Swaps in an antibody Fv against a Microbulbifer DUF7673 family protein

The binder covers a largely helical surface on a DUF7673 family protein from Microbulbifer. A helical stretch near the target's C-terminus supplies most of it, mixing charged side chains with small hydrophobic ones, and residues from earlier in the chain lie alongside. The structures and binding effects described here, however plausible, are predictions rather than measurements.

Target sequence: MSSFSPIQSVDTLLTVANGYSGASAIAAQVLLSAWNSNDFTVPVAELALLDGDNDQHALNLITDKDPQNVIAHGEKKFRTLCVEWSHLETQRKGTV

Starting Fv: VH: EVQLVESGGGLVQPGGSLRLSCAASGFSLRRYAVHWVRQAPGKGLEWVASIFQLLSDTSYADSVKGRFTISADTSKNTAYLQMNSLRAEDTAVYYCARQNYRGLQYWGQGTLVTVSS VL: DIQMTQSPSSLSASVGDRVTITCRASQSIDRRLAWYQQKPGKAPKLLIYSTSNLQSGVPSRFSGSRSGTDFTLTISSLQPEDFATYYCQQYDDAILTFGQGTKVEIK

Modelled complex:
């Protein structure tokens, strides 16, 4: 059970995504898939590569049953993140 | 290989119109933000407009709002800048550039627009 | 709009000198700042992205750093091919803004 609010999890994962680390792409995938699941997914096995509490933040966001407030909270930042990480979208047919 | 090729520049009178094209290859235009950035002779870089088709987003610099329209035809993998009500201060080399988390990594070679009587 | 204040507007330096160019953002832009090099008649070339990461093929004498909203490009030992104009640029917003540019002249 996560002790974090969904909003805390968004803010923490945004900090990870803003870093230039191996975890940044994974955090971006989690955030974008929660915001726009039609265009973004995250491989479940990659969640295990998140360090510290970041895997719990990812799970907390993924299991949030009422994401409307979380989406509204992060809307501008999600759009910026989407511009940065659009190449991580679902690759069902090898899109360039 | 990622490439951007601008075209459509030329000489035009004040109050006239031009349409610039940015033909993209090596990537899907839908999936990346594409920007127009201009540079007046002897001056610095000025951002003009952007389009991000994935989110249906467009943005414009205040200096061009209401006069310029950015659009894209994803079937042709080409972005466009429709420039209306042109002024002398719009004289510049116009570049298109692709954005990702690395900023504007890929640039075209530019197309010159001259607005003169 | 996020304003980028770049200084100096120009400088002259000798081969081998350490050169520092600064940009200040009018608000937080996190790490979303890039540096570009532009030579006469050419399109700008990305040097550094995300504050401090060198683009592929950029010599290690180029580096970038940040303190709050103040960003710095450093050339540790200026070479003749570094004669160019340098621009900072924020990409934290859909509206992009560039610094005014710094022309580096080699004595």
């Amino acid at each position: 059970m996560s002790s974090f609010s969904p909003i805390q999890s968004v803010d923490t994962l945004l900090t990870v995504a803003n870093g230039y680390s191996g975890a940044s792409a994974i955090a971006a995938q989690v955030l974008l898939s929660a915001w726009n699941s039609n265009d973004f997914t995250v491989p479940v096995a990659e969640l295990a590569l998140l360090d510290g509490d970041n895997d719990q933040h990812a799970l907390n966001l993924i299991t949030d049953k009422d994401p409307q407030n979380v989406i509204a909270h992060g809307e501008k930042k999600f759009r910026t993140l989407c511009v940065e990480w659009s190449h991580l979208e679902t690759q069902r047919k090898g899109t360039v | 290989e990622v490439q951007l090729v601008e075209s459509g520049g030329g000489l035009v009178q004040p109050g006239g119109s031009l349409r610039l094209s940015c033909a993209a290859s090596g990537f899907s235009l839908r999936r990346y933000a594409v920007h127009w950035v201009r540079q007046a002779p002897g001056k610095g870089l000025e951002w003009v407009a952007s389009i991000f088709q994935l989110l249906s987003d467009t943005s414009y610099a205040d200096s061009v709002k209401g006069r310029f329209t950015i659009s894209a035809d994803t079937s042709k993998n080409t972005a466009y800048l429709q420039m209306n009500s042109l002024r002398a201060e719009d004289t510049a080399v116009y570049y298109c550039a692709r954005q990702n988390y690395r900023g504007l990594q890929y640039w075209g070679q530019g197309t010159l627009v001259t607005v003169s009587s | 709009d996020i304003q980028m204040t770049q200084s100096p507007s120009s400088l002259s330096a000798s081969v081998g000198d350490r050169v520092t160019i600064t940009c200040r953002a009018s608000q937080s832009i996190d790490r979303r700042l890039a540096w570009y090099q532009q030579k006469p008649g050419k399109a700008p070339k990305l040097l550094i992205y995300s504050t401090s990461n060198l683009q592929s093929g950029v010599p290690s004498r180029f580096s970038g750093s940040r303190s709050g909203t103040d960003f710095t490009l450093t050339i540790s030992s200026l070479q003749p091919e570094d004669f160019a104009t340098y621009y900072c640029q924020q990409y934290d917003d859909a509206i992009l803004t560039f610094g005014q540019g710094t022309k580096v002249e080699i004595k």

Binder residues carry H: for the heavy chain or L: for the light chain, and target residues have no prefix. Numbering is sequential along each chain and follows no antibody scheme. Each variant is built on the baseline, the best design so far, and compared with it.

Variant 1 combines H:Y32F, H:L54F and L:D92E. H:Tyr32 rests against His87, H:Leu54 lies on Asp39 and Phe40, and L:Asp92 grazes Thr80. Predicted affinity is about unchanged, so the baseline stays. H:Phe32 keeps the His87 contact, H:Phe54 also reaches Cys82 and Thr90, and the L:Glu92 backbone hydrogen-bonds to Thr80. L:Asp93 gains a salt bridge to Lys76 while H:Arg30 loses one to Asp39, so gains and losses may cancel.

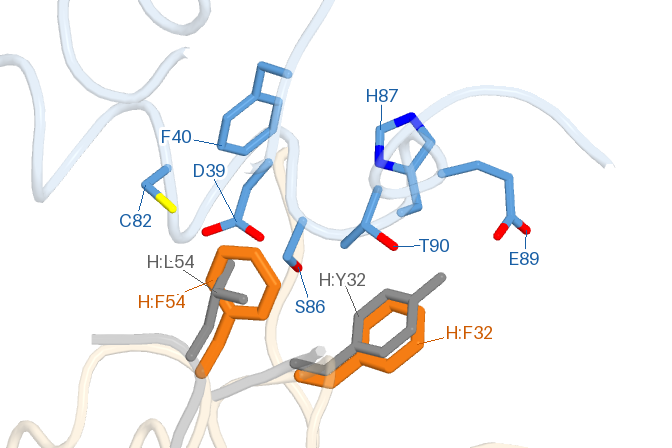
H:L54F and H:Y32F near Asp39, Phe40 and His87, with old side chains gray, new ones orange and target residues blue. In every panel, a dashed line is a polar contact in that particular model; a bond that most other predictions lack is treated as absent in the text.

Variant 2 brings H:R31N, H:Q99W and L:R31S. H:Arg31 forms a salt bridge with Glu89 and a backbone hydrogen bond to Ser86, H:Gln99 sits against Val83, and L:Arg31 skims Asn18 through Tyr20. It scores below the baseline and is dropped. The Fv cannot be placed reliably, so new contacts are unknown, but tryptophan may be too bulky beside Val83.

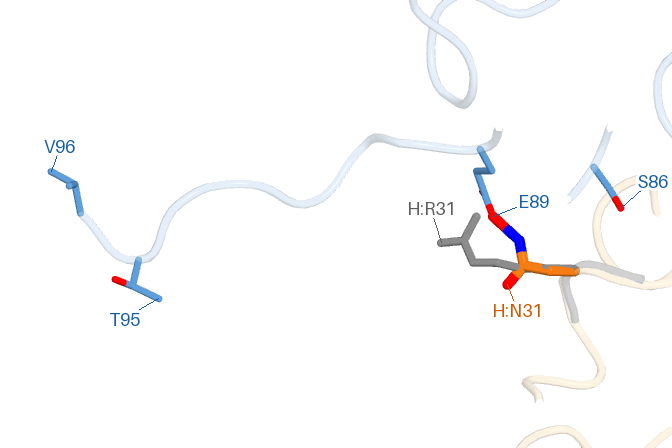
H:R31N with Ser86 and Glu89.

Variant 3 pairs H:Y32W, beside His87, with H:D57E, at a CDR-H2 salt bridge to Arg79. Computed binding holds roughly level and neither swap is kept. Both contacts survive, although H:Tyr101 loses its backbone hydrogen bond to Glu84. These sites seem to have room for a larger ring and a longer acid.

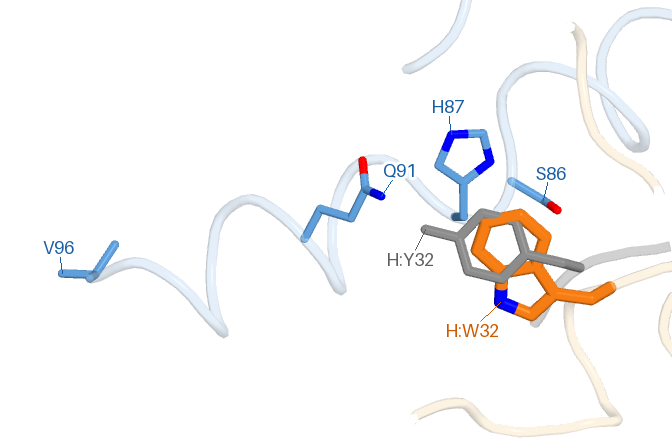
H:Y32W beside Ser86 and His87.

Variant 4 carries H:L55F and H:N100T. H:Leu55 in CDR-H2 nestles among Trp35, Arg79 and Cys82, while H:Asn100 only brushes Val83 and Glu84. Predicted affinity falls sharply, and the baseline stands. No dependable complex emerges; a rigid ring may fit poorly where the branched leucine sits.

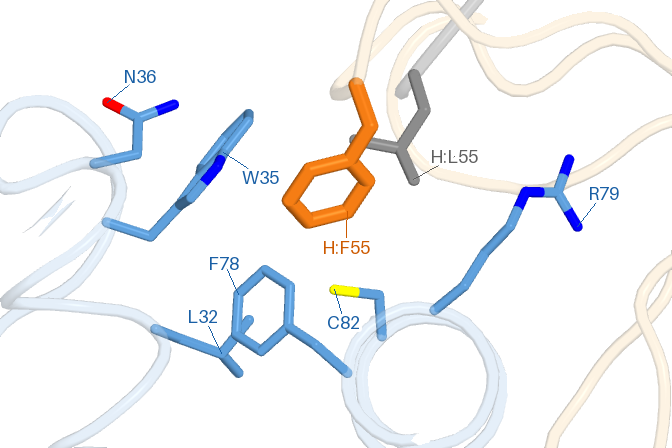
H:L55F among Trp35, Phe78, Arg79 and Cys82.

Variant 5 alters CDR-L1 with L:D30N and L:R32Y. Both original residues hydrogen-bond to Asn18, and L:Arg32 also leans on Thr80 and forms a salt bridge with Glu84. The calculation strongly disfavors the pair, which is discarded. The binding geometry is unresolved, though removing the positive partner of Glu84 is a plausible cost.

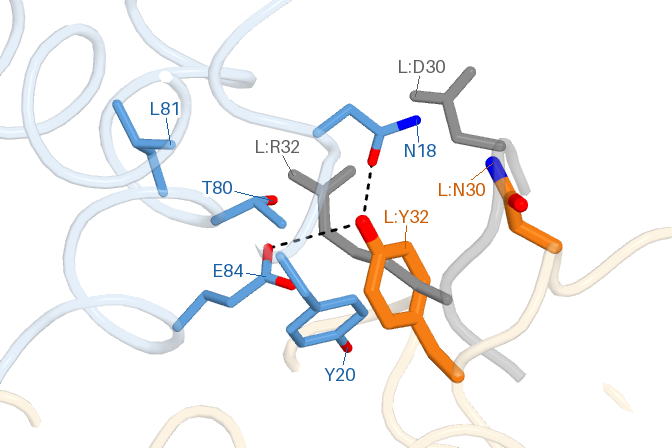
L:R32Y and L:D30N near Asn18, Thr80 and Glu84.

Variant 6 makes H:R31K, H:L55Y and H:Y101L. The first two sites face Glu89 and the Trp35 patch, respectively. H:Tyr101 in CDR-H3 lies against Tyr20, Glu84 and His87. Computed binding goes far down, leaving the baseline in place. Without a trustworthy structure the cause is open, but a ring at H:55 again accompanies a loss.

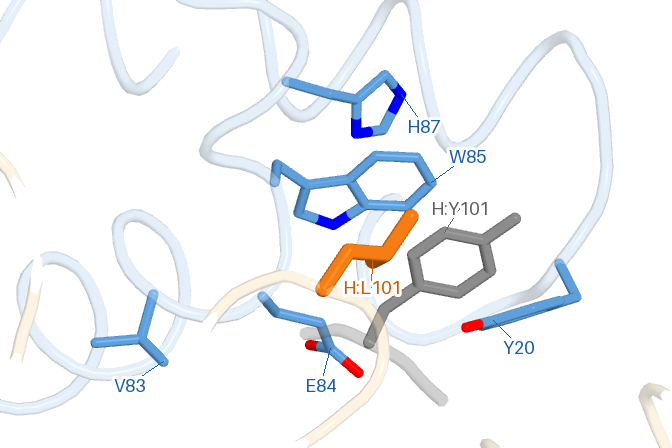
H:Y101L with Tyr20, Glu84 and His87.

Variant 7 introduces H:A33R and H:F52R. H:Ala33 just reaches Val83, and H:Phe52 covers Cys82, Val83 and Ser86. The swaps are expected to reduce affinity greatly and are set aside. The model settles on no clear arrangement, perhaps because two long, charged side chains suit this small hydrophobic patch badly.

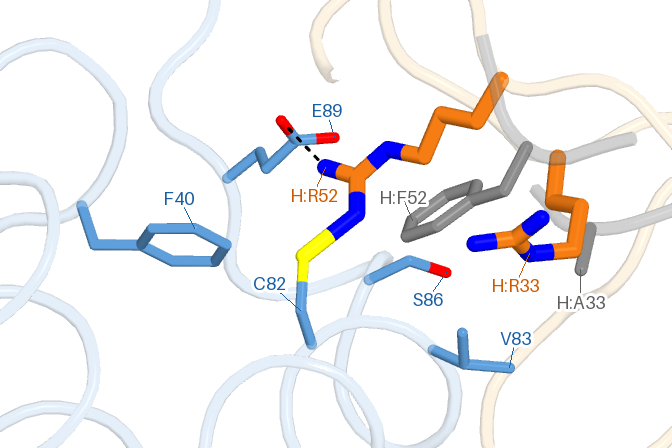
H:F52R and H:A33R near Cys82, Val83 and Ser86.

Variant 8 joins H:Y32S, H:D57Y and L:R32K, at residues whose partners include His87, Arg79 and Glu84, respectively. It scores far below the baseline, which stays. Its contacts cannot be read with confidence. Tyrosine cannot replace the charge facing Arg79, and lysine may not span Asn18 and Glu84 as arginine does; either could matter.

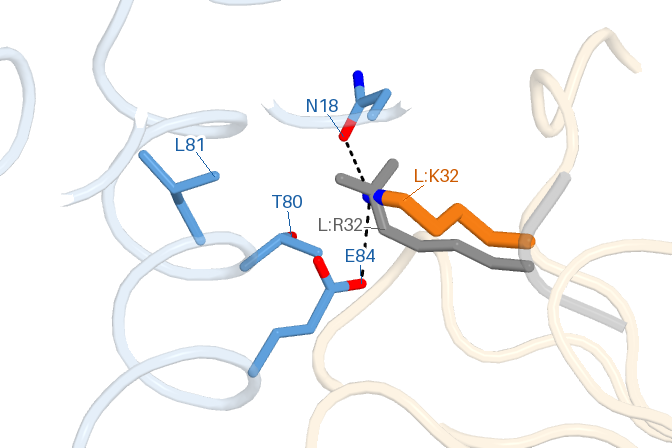
L:R32K with Asn18, Thr80 and Glu84.

Variant 9 contains H:R31Y, H:Y32H and H:R102G. H:Arg31 pairs with Glu89, H:Tyr32 meets His87, and H:Arg102 has no steady partner. Predicted affinity hardly moves, and the baseline is retained. H:Tyr31 turns to Asp39 and Phe40 while keeping the backbone bond to Ser86, H:His32 stays on His87, and H:Gly102 grazes Glu84. Glu84 gains a salt bridge from L:Arg31 but loses its contacts with H:Tyr101. Arginine at H:31 thus appears replaceable.

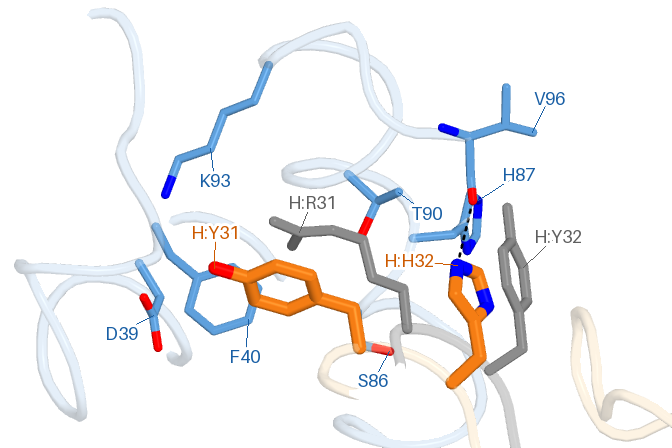
H:R31Y and H:Y32H near Asp39, Phe40, Ser86 and His87.

Variant 10 couples H:L55S, in the Trp35 patch, with L:Y49T, at a framework tyrosine that lightly touches Tyr20. Computed binding drops steeply, so both are left behind. No convincing placement is found. Serine probably gives up the leucine's hydrophobic packing, though the lost tyrosine may also count.

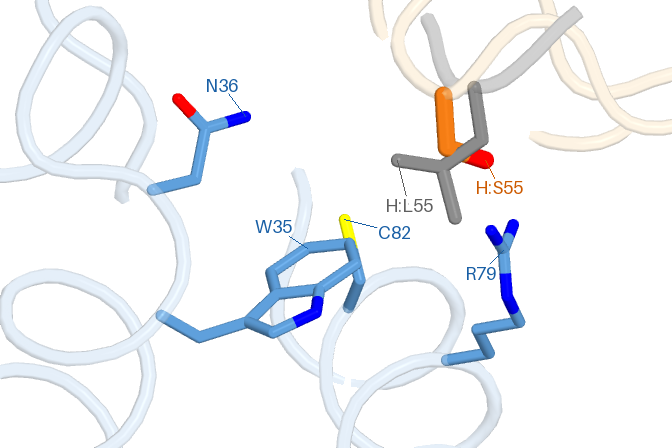
H:L55S with Trp35, Arg79 and Cys82.

Variant 11 makes H:Y101K and L:A94K. H:Tyr101 contacts Tyr20, Glu84 and His87, while L:Ala94 in CDR-L3 has no consistent contact. Predicted affinity rises sharply, and this becomes the baseline. H:Lys101 forms a salt bridge with Glu84 and hydrogen-bonds to the backbone of Ala17, Asn18 and Gly19. It also lies along Tyr20 and Trp85, with its own backbone bonded to Tyr20. Carbonyls exposed at a helix end, next to an acid, make a natural site for an ammonium group, which may explain much of the gain.

The credit cannot be separated from L:Lys94, however, which now rests on Arg79. Elsewhere H:Arg30 gains a salt bridge to Glu89, H:Leu54 moves from Asp39 and Phe40 to Glu89, and H:Tyr32 eases off His87.

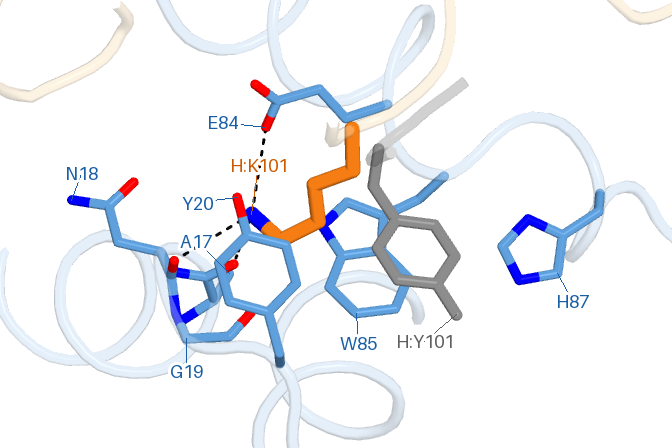
H:Y101K with Ala17 through Tyr20, Glu84 and Trp85.

Variant 12 applies H:R30G, H:D57N and L:R32P to residues that form salt bridges with Glu89, Arg79 and Glu84, respectively. It is heavily disfavored by the calculation and goes no further. The complex is too uncertain to inspect, but all three charges are gone, and proline may also distort CDR-L1.

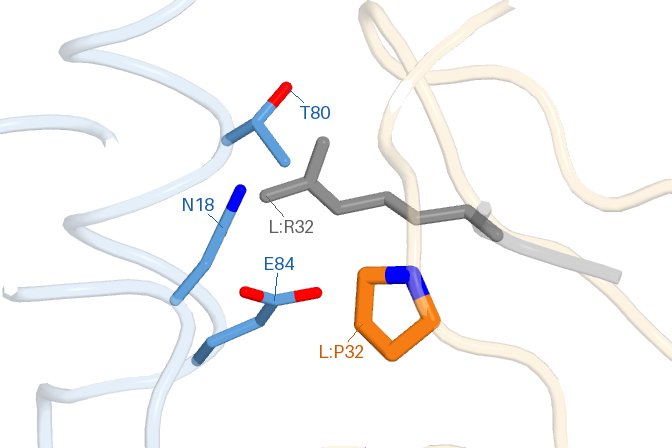
L:R32P near Asn18, Thr80 and Glu84.

Variant 13 combines H:Y32H, at a residue now only skimming Ser86 and His87, with H:K101V, at the lysine linking the helix end to Glu84. Predicted affinity plunges, and the baseline holds. No reliable structure results. Since histidine at H:32 is tolerated in variant 9, the likelier cause is valine, which lacks lysine's reach and charge.

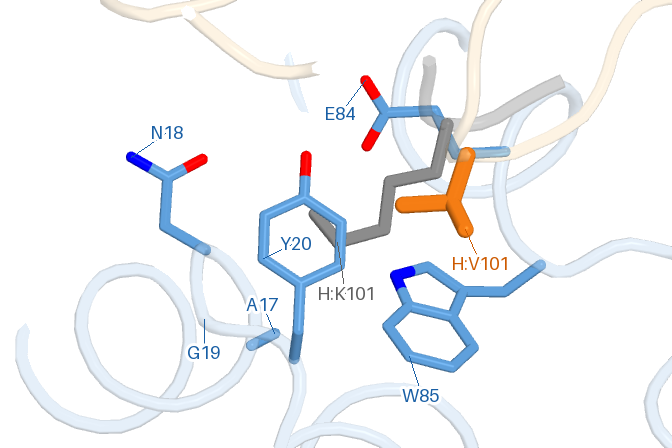
H:K101V with Ala17 through Tyr20 and Glu84.

Variant 14 carries H:R30W, H:F52Q and L:Y49W. H:Arg30 pairs with Glu89, H:Phe52 covers Cys82, Val83 and Ser86, and L:Tyr49 now rests on Tyr20. It scores far below the baseline and is discarded. Its position on the target is unclear. As in variant 7, a polar residue replaces H:Phe52, although either tryptophan could contribute.

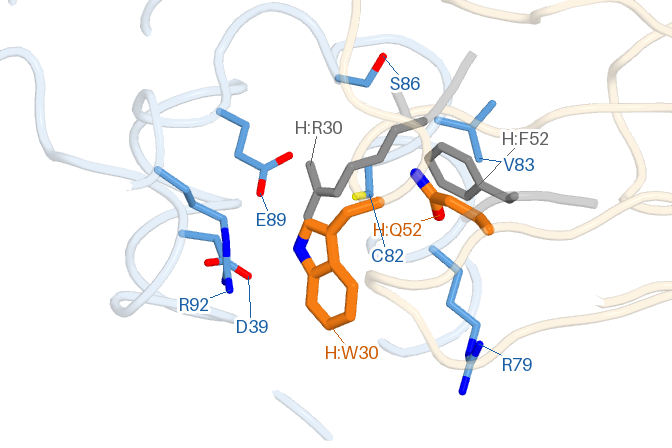
H:F52Q and H:R30W near Cys82, Val83, Ser86 and Glu89.

Variant 15 brings H:R31H, H:F52M and H:L54K. H:Arg31 and H:Leu54 both contact Glu89, and H:Phe52 lies over Cys82 and Val83. The set is expected to reduce affinity severely and is not kept. There is no firm model to explain why, though flexible methionine may be a poor substitute for the flat ring.

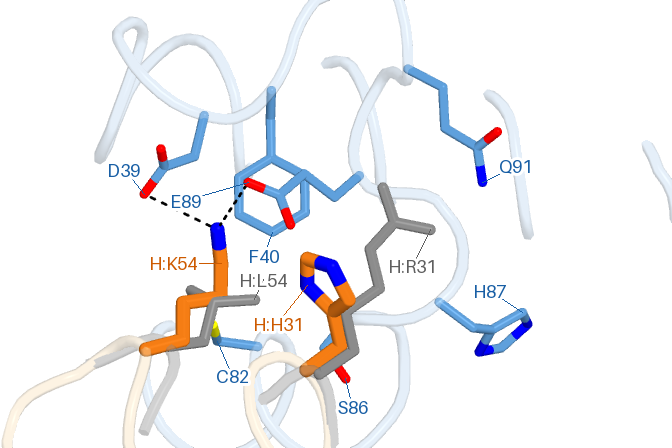
H:L54K and H:R31H near Asp39, Phe40, Ser86 and Glu89.

Variant 16 makes H:R31L, H:N100D and L:N53R. H:Arg31 bonds to Ser86 and Glu89, H:Asn100 has no stable contact, and L:Asn53 in CDR-L2 grazes Tyr20. Computed binding goes up, making this the baseline. H:Leu31 lies against Ser86, His87 and Glu89, L:Arg53 settles on Tyr20, and H:Asp100 brushes Val83. H:Tyr32 regains His87, H:Ala33 closes on Val83 and H:Leu55 adds Phe78, while some contacts lapse, including H:Leu54 with Glu89. Better packing may outweigh the lost salt bridge, but no single swap is isolated.

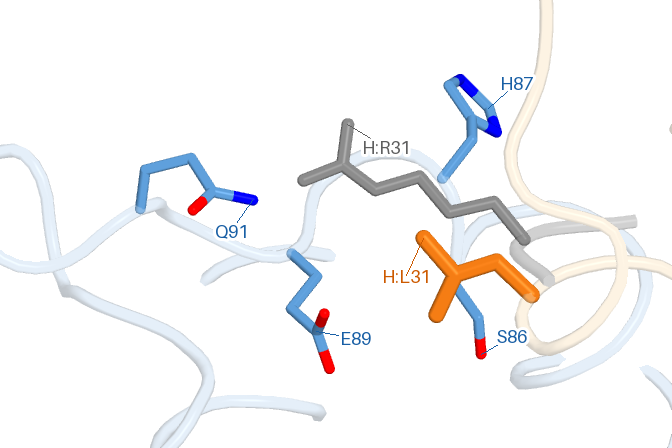
H:R31L with Ser86, His87 and Glu89.

The best design overall is variant 16, carrying H:R31L, H:N100D, H:Y101K, L:N53R and L:A94K. Its predicted affinity is far above that of the start, and its interface is modelled with moderate confidence.

Final Fv: VH: EVQLVESGGGLVQPGGSLRLSCAASGFSLRLYAVHWVRQAPGKGLEWVASIFQLLSDTSYADSVKGRFTISADTSKNTAYLQMNSLRAEDTAVYYCARQDKRGLQYWGQGTLVTVSS VL: DIQMTQSPSSLSASVGDRVTITCRASQSIDRRLAWYQQKPGKAPKLLIYSTSRLQSGVPSRFSGSRSGTDFTLTISSLQPEDFATYYCQQYDDKILTFGQGTKVEIK

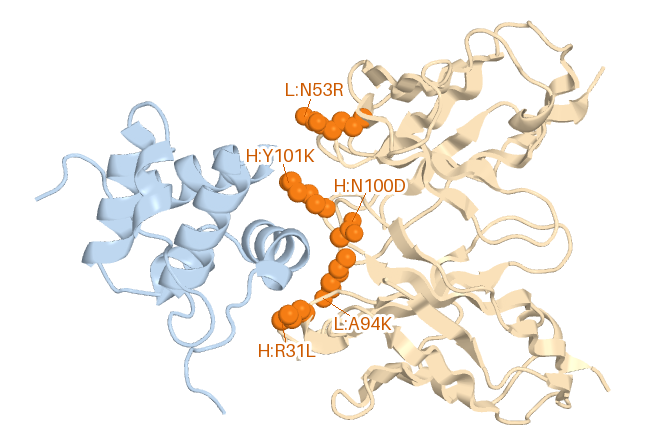
The whole final complex, with the target pale blue, the binder pale orange and side chains that differ from the start as orange spheres.

Against this target, the predictions favor a hydrophobic center bordered by matched charges. In the center, they prefer phenylalanine at H:52 over Cys82 and Val83, and leucine at H:55 against Trp35 and Phe78. Around it, they favor lysine at H:101 reaching Glu84 and the backbone of Ala17 to Gly19, arginine at L:32 between Asn18 and Glu84, and an acid at H:57 facing Arg79. H:Arg30 by Glu89, L:Lys94 on Arg79, and L:Tyr49 and L:Arg53 on Tyr20 complete the favored arrangement. H:31 can accept leucine or tyrosine, and H:32 tolerates several aromatic rings.

The calculation disfavors variants that replace H:Phe52 or L:Arg32, put a ring or serine at H:55, or place a branched hydrophobic residue at H:101. Because every variant changes several residues together, each of these preferences remains an inference.